# Nanobody design against the toxin RelG

An arginine projects from a helix at the center of the site on RelG, a toxin from Methanomicrobiales, with a proline one turn before it and an isoleucine one turn after. The binder is a nanobody, numbered sequentially along its chain rather than by an antibody scheme. All structures and outcomes here are computed predictions, and none comes from an experiment.

Target sequence: MTYTVTYTARARRDLQNLPPEAARRIIRSVAGIRENPYRHVRKLAGFSRTPVYRLRVGQYRVVLTIEDERLLILVLEAGHRSSIYR

Starting nanobody: QVQLVESVGGLVQPGDSLRLSCAASGPTFSSYDMAWFRQVPGKEREFVSHISPGGSTNYADSVEGRFTISRDSAKRTVYLQMNTLAPEDTAAYYCAALLLLDPDDPGDLLISSWGQGTLVTVSS

The predicted pose of the binder on its target:
Amino acid sequence: MTYTVTYTARARRDLQNLPPEAARRIIRSVAGIRENPYRHVRKLAGFSRTPVYRLRVGQYRVVLTIEDERLLILVLEAGHRSSIYR
Amino acid sequence: QVQLVESVGGLVQPGDSLRLSCAASGPTFSSYDMAWFRQVPGKEREFVSHISPGGSTNYADSVEGRFTISRDSAKRTVYLQMNTLAPEDTAAYYCAALLLLDPDDPGDLLISSWGQGTLVTVSS
Repeated sequence: MTYTVTYTARARRDLQNLPPEAARRIIRSVAGIRENPYRHVRKLAGFSRTPVYRLRVGQYRVVLTIEDERLLILVLEAGHRSSIYR
Repeated sequence: QVQLVESVGGLVQPGDSLRLSCAASGPTFSSYDMAWFRQVPGKEREFVSHISPGGSTNYADSVEGRFTISRDSAKRTVYLQMNTLAPEDTAAYYCAALLLLDPDDPGDLLISSWGQGTLVTVSS
């Protein structure tokens, strides 16, 4: 069972503002979780109505949602770990 | 941001060959996927060819077998060898630096930079 990955407009802008090596690593890492997304992510606190998850990619963090009914991983944001705490 | 400069365009006859080049500024060239697009006035830009950092290539059906994309990391340059040119190949050709958002589907891409474009005219 394979999830489809989609990037929001915000996530696309985030990737454009990162070094291309980091952006490529993030893209490959997100693609790599498509078979078993829940195994690789941590749930973020403070999102009680819609679960939001974090994927760790070196010094970078990817914020995403997972919709099981649609087999969809939606990437919301990506950035250096320091920018995620803001 | 990477800056891209296309160098050579021109006017050629049907059946001729032409090689386009695109020079990239900066050390990040080797990390981008590179592509060529073309645009006929009044139409949207259309995909022509793509080459990954590792050398994997992809072509639009209309040019496959006639056009060859290549890259030279030392010169930070991407090339488009266009053979067997026909009047329908007349267009402004644009070099692009991009990221593939889905490695298995080259249609889902994110353009990081465009070149200024270069005109190729194949006489009818």

In the starting model, the nanobody's CDR1 lies against target P20 and E21, with its D33 forming a salt bridge to that central arginine, R24. CDR2 also meets R24, while CDR3 spreads across target Y7, R12, Q16, I27 and R34. Each trial modifies the running best, initially the starting design, and is compared with it.

## 1. P53A

Binder P53, in CDR2, rests against target R24. With alanine in its place, the design ranks about the same. A53 only grazes R24, which suggests that the proline's ring and its contact contribute little. The starting design remains the running best.

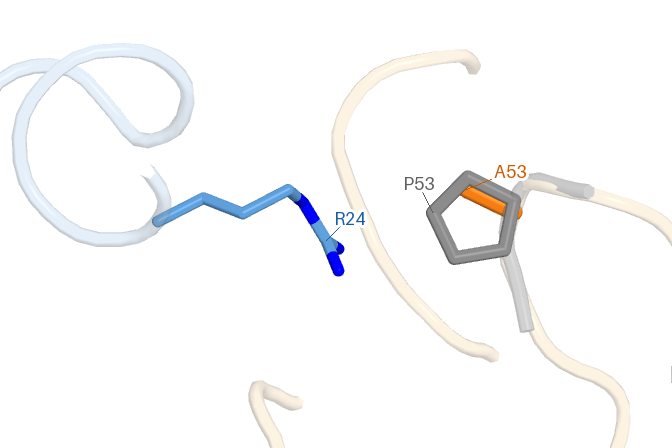
P53A beside target R24, with the old side chain in gray, the new one in orange and target residues in blue. Each close-up shows one of several predicted models, with close polar atoms joined by dashes; the text counts only contacts that most of the models share.

## 2. L100F + I111S

Both positions are in CDR3, where L100 just brushes target I27 and the backbone of I111 hydrogen-bonds to target Q16. The variant is a far poorer predicted binder and is dropped.

No reliable pose emerges. Phenylalanine may crowd the loop, or serine may remove hydrophobic support for it, but the two effects cannot be separated.

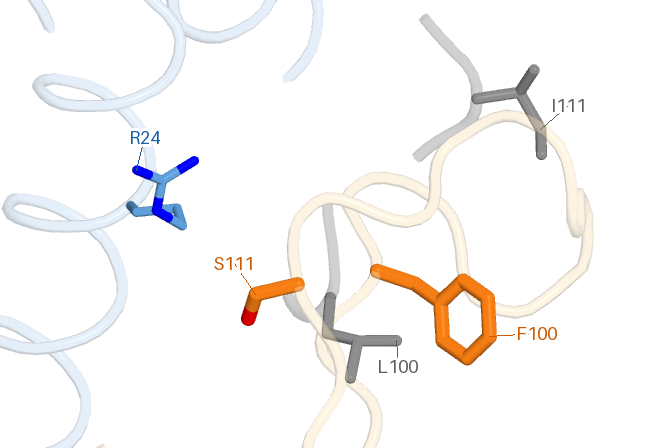
L100F + I111S, shown with target R24.

## 3. P53Y + L100T

Binder P53 contacts target R24 from CDR2, and L100 has only a glancing contact with target I27 from CDR3. This pair ranks higher, and both substitutions enter the running best.

Y53 lies against R24, T100 still scarcely reaches I27, and the neighboring binder residue L99 now contacts I27. An aromatic ring offers arginine a broad face, while a smaller residue at 100 might let CDR3 settle differently. Either could explain the gain, since neither is tested alone.

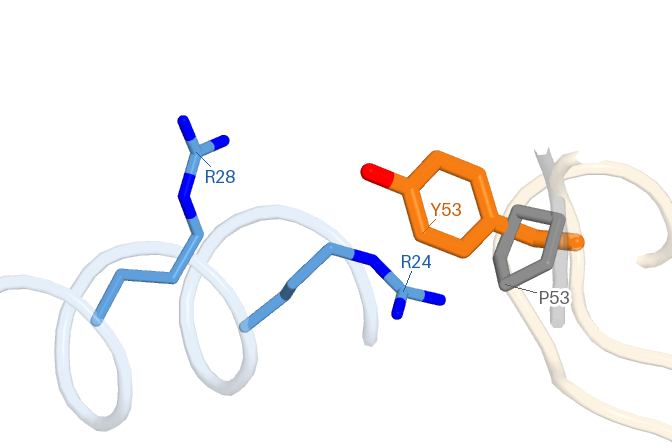
P53Y, shown with target R24 and R28.

## 4. D108L

In CDR3, D108 forms a salt bridge with target R12. Leucine leaves the ranking essentially unchanged and is not kept. L108 makes no lasting contact with the target, and binder L101 also loses its contact with R12. The salt bridge appears dispensable, perhaps because water competes for both charges.

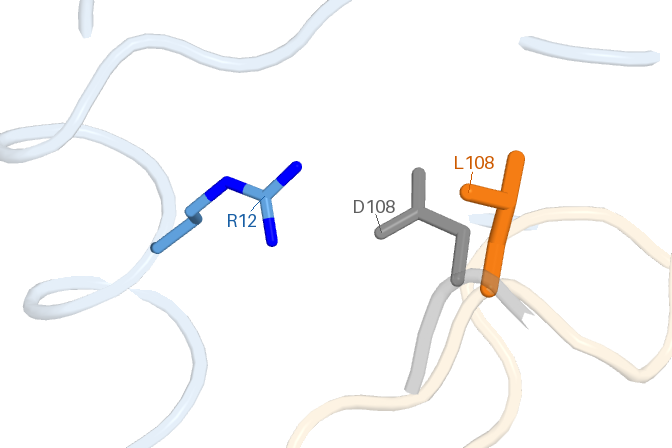
D108L, shown with target R12.

## 5. L110F

Binder L110, in CDR3, nestles against R12, L15 and Q16 on a target helix. The phenylalanine variant ranks far lower and is set aside. Its placement on the target is uncertain. Both side chains are hydrophobic, so the likely problem is shape: a wide, flat ring may not fit where branched leucine does.

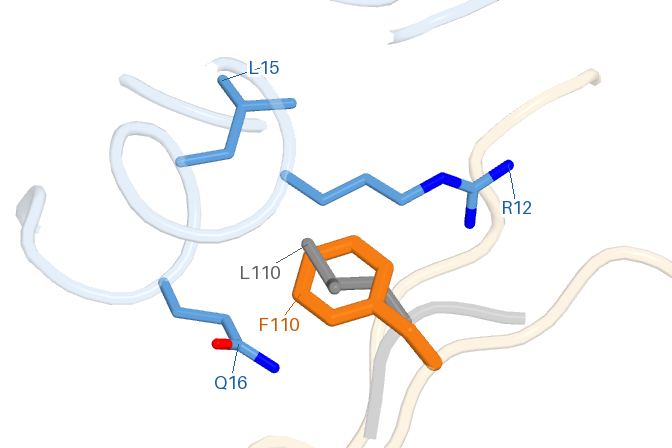
L110F, shown with target R12, L15 and Q16.

## 6. Y32A

The CDR1 residue Y32 sits against target P20. Cutting it back to alanine gives a much poorer predicted binder, so tyrosine stays. The variant has no dependable pose. Aromatic rings pair well with proline, and a methyl group probably cannot replace that surface or any support the ring gives to the binder's own loops.

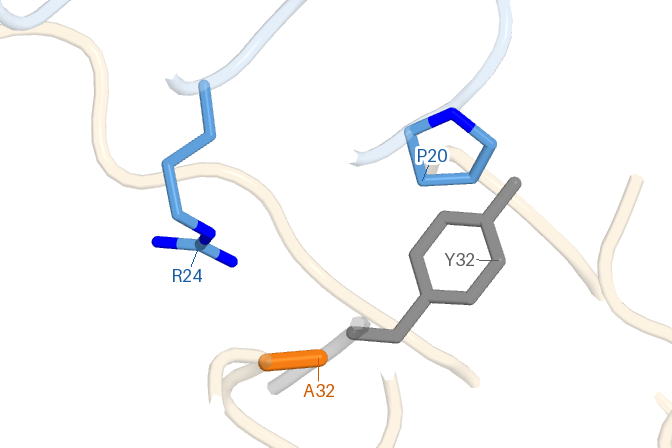
Y32A, shown with target P20 and R24.

## 7. L101Y

From CDR3, L101 reaches between target Y7, R12 and I27. With tyrosine here the design ranks much lower and is discarded. The prediction settles on no clear binding mode. The space probably suits a compact aliphatic side chain, and tyrosine brings both extra bulk and a hydroxyl that needs a partner.

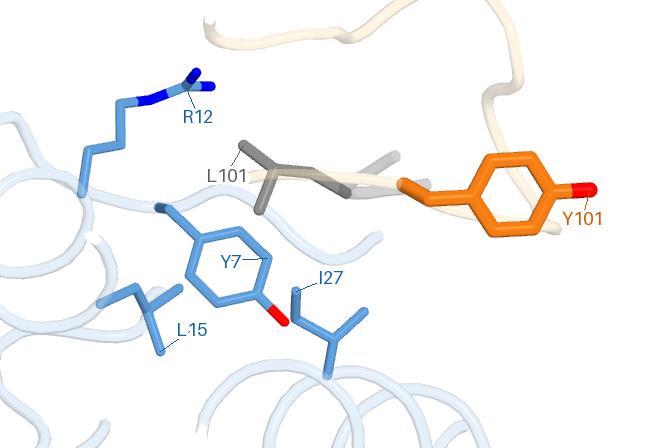
L101Y, overlaid on the earlier design's pose, with target Y7, R12, L15 and I27.

## 8. L99E

Binder L99, also in CDR3, contacts target I27. Glutamate makes the design a far poorer predicted binder and is not adopted. No pose is reliable enough to inspect. Although the site is rich in arginine, this position faces a hydrocarbon side chain, and stripping water from a carboxylate there is likely to be costly.

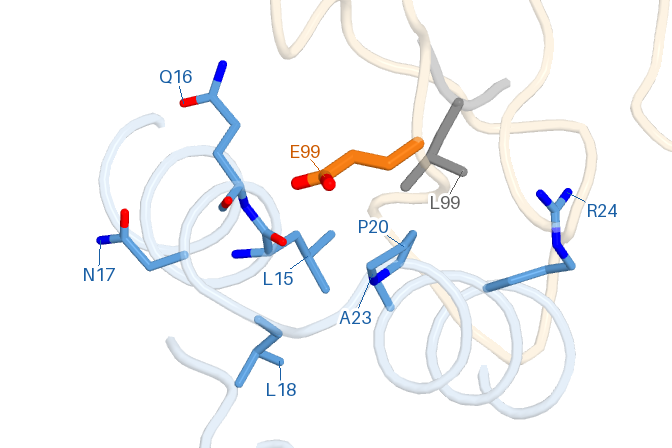
L99E, overlaid on the earlier design's pose, with target L15, Q16, N17, L18, P20, A23 and R24.

## 9. L101F + D104W

Within CDR3, L101 touches target Y7, R12 and I27, while D104 forms a salt bridge with target R34. The double variant ranks far lower, and neither substitution is retained.

Its pose is again unresolved. Together with L101Y, the result is consistent with an aromatic ring fitting badly at 101, even without a hydroxyl. However, D104W also removes a charge and adds bulk, so the loss cannot be assigned to L101F alone.

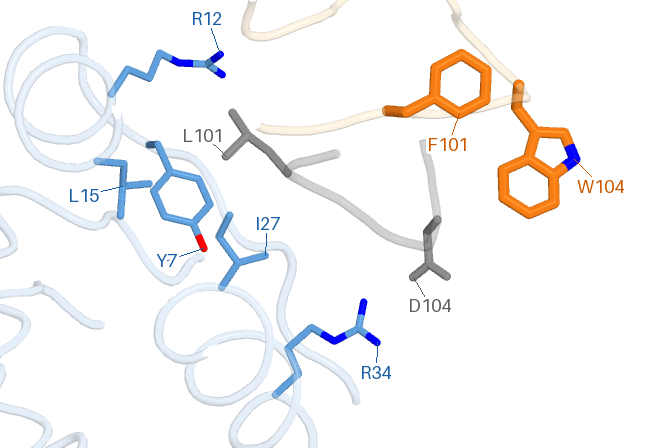
L101F + D104W, overlaid on the earlier design's pose, with target Y7, R12, L15, I27 and R34.

## 10. S31Y

In CDR1, S31 touches target P20, hydrogen-bonds to E21 and makes a backbone hydrogen bond to R24. The tyrosine variant ranks about level with the running best, which stays as it is.

Y31 lies against P20 and E21 and keeps the backbone bond, but the hydrogen bond to E21 is gone. Elsewhere, binder D102 gains a salt bridge with target R34. These gains and losses may roughly cancel.

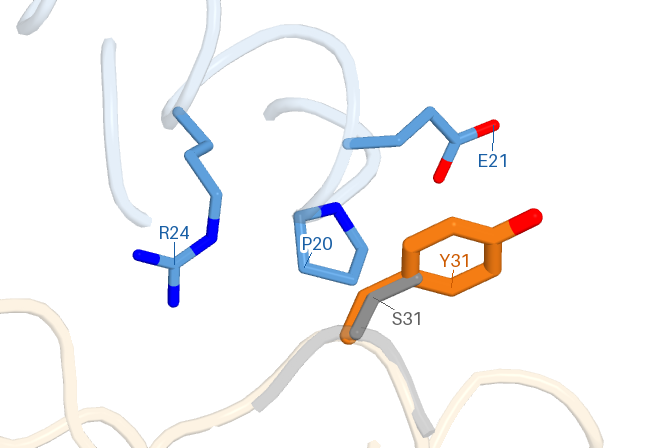
S31Y, shown with target P20, E21 and R24.

## 11. S31R

The same serine, next to target P20 and hydrogen-bonded to E21 and R24, now becomes arginine. The result is a poorer predicted binder, and serine stays.

R31 forms a salt bridge with E21 while preserving the P20 contact and the backbone bond to R24, so the contacts do not explain the decline. One possibility is that a long, positive side chain is unfavorable so close to R24.

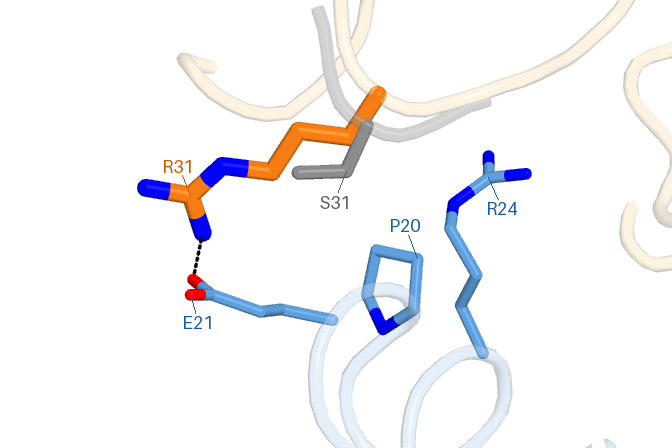
S31R, shown with target P20, E21 and R24.

## 12. P103Y

Binder P103, in CDR3, leans on target A31. Tyrosine makes no real difference to the ranking and is not carried forward. Y103 finds no steady partner on the target, suggesting that neither the A31 contact nor proline's rigidity is essential here.

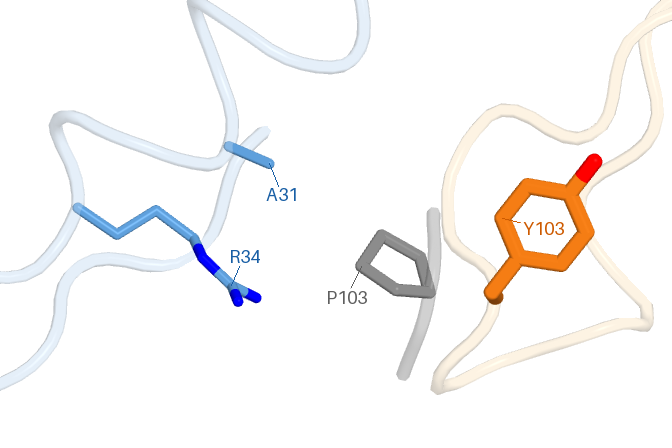
P103Y, shown with target A31 and R34.

## 13. D108G

Glycine removes the CDR3 side chain that pairs with target R12. The design ranks much as before, so D108 remains. G108 has no persistent target contact, and the salt bridge from binder D104 to target R34 disappears too. As with D108L, the charge at 108 seems unnecessary, and the R34 pairing may also matter little.

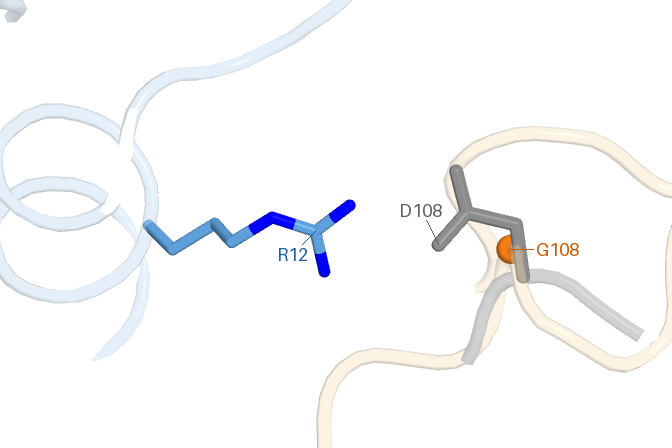
D108G, shown with target R12.

## 14. Y53P + I111L

Y53 in CDR2 lies against target R24, and I111 in CDR3 hydrogen-bonds to target Q16 through its backbone. Restoring the proline and swapping isoleucine for its isomer yields a much poorer predicted binder. Both substitutions are dropped.

The variant cannot be placed with confidence. Proline at 53 is compatible with a pose in the starting design, which casts some suspicion on I111L: isoleucine's branching near the backbone may help position the bond to Q16. Losing the tyrosine could also contribute, and this trial does not separate the two.

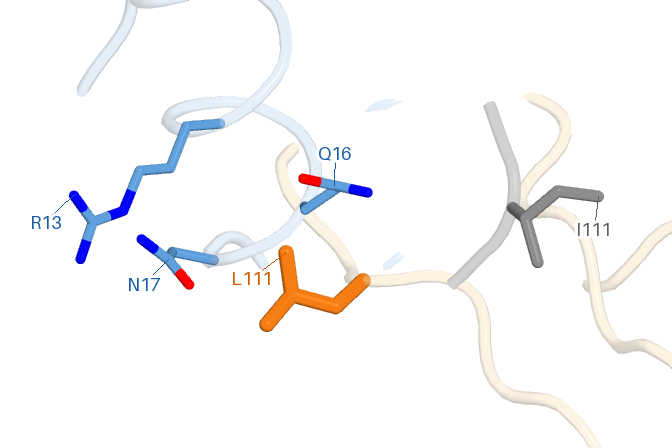
I111L, overlaid on the earlier design's pose, with target R13, Q16 and N17.

## 15. L99F

The target contact of L99 in CDR3 is with I27. With phenylalanine, the design is a better predicted binder and becomes the running best.

F99 extends along the target helix, touching P20, A23 and R24 as well as I27, although binder S31 loses its hydrogen bond to E21. The ring probably covers nonpolar surface that leucine leaves open. A preference for hydrophobic coverage would also account for the L99E result.

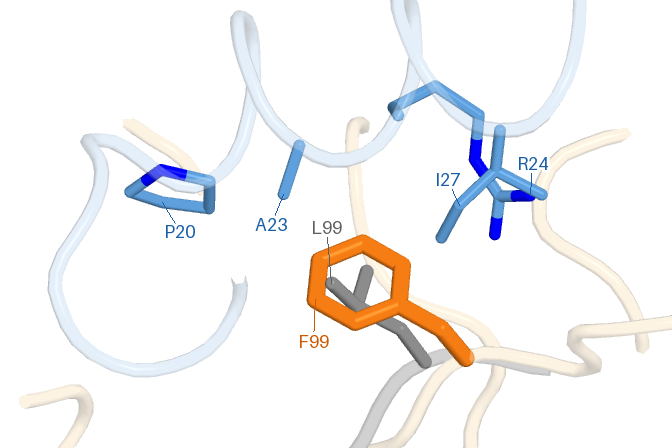
L99F, shown with target P20, A23, R24 and I27.

## 16. S31V

In the F99 background, S31 of CDR1 touches target P20 and E21 and retains its backbone hydrogen bond to R24. Valine ranks higher and is kept.

V31 preserves those interactions and also presses against R24. With serine no longer hydrogen-bonded to E21, a small nonpolar group probably adds contact at little cost. Compactness may matter, since tyrosine and arginine bring no gain, though both are tested before L99F.

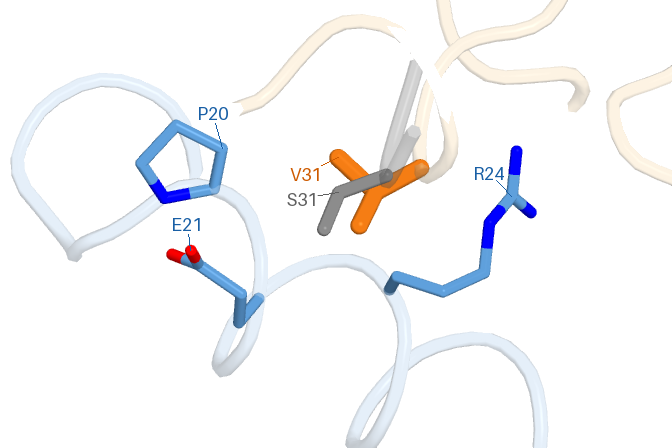
S31V, shown with target P20, E21 and R24.

## The final design

The best design overall carries S31V + P53Y + L99F + L100T. It is a far better predicted binder than the start, and its interface is modelled with confidence. In this model, binder Y53 also hydrogen-bonds to target R28.

Final nanobody: QVQLVESVGGLVQPGDSLRLSCAASGPTFSVYDMAWFRQVPGKEREFVSHISYGGSTNYADSVEGRFTISRDSAKRTVYLQMNTLAPEDTAAYYCAALFTLDPDDPGDLLISSWGQGTLVTVSS

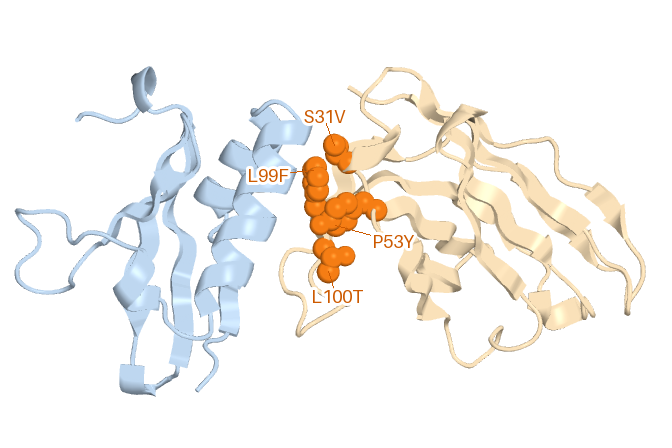
The whole final complex, with the target in pale blue, the binder in pale orange and side chains that differ from the start as orange spheres.

## What the predictions favor on RelG

The predictions favor close, largely nonpolar coverage of the target helix running from P20 to I27. On the binder, this means an aromatic ring at 32 against P20, phenylalanine at 99 along the helix, and compact valine at 31, whose backbone bonds to R24. Y53 and T100 are favored as a pair. D33 keeps its salt bridge to R24 in the final model, but its contribution is untested.

Toward target Y7, R12 and L15, the preferred side chain is leucine at both 101 and 110, where every variant with an aromatic ring ranks far lower. Isoleucine is the cautious choice at 111, although its replacements are tested only alongside other substitutions. Positions 103 and 108 tolerate the changes tried without benefiting from them.

The predictions argue against trimming Y32 to alanine, placing an acid at 99 or putting arginine at 31. Despite the many arginines at this site, they favor a well-fitted side-chain shape more consistently than an extra salt bridge.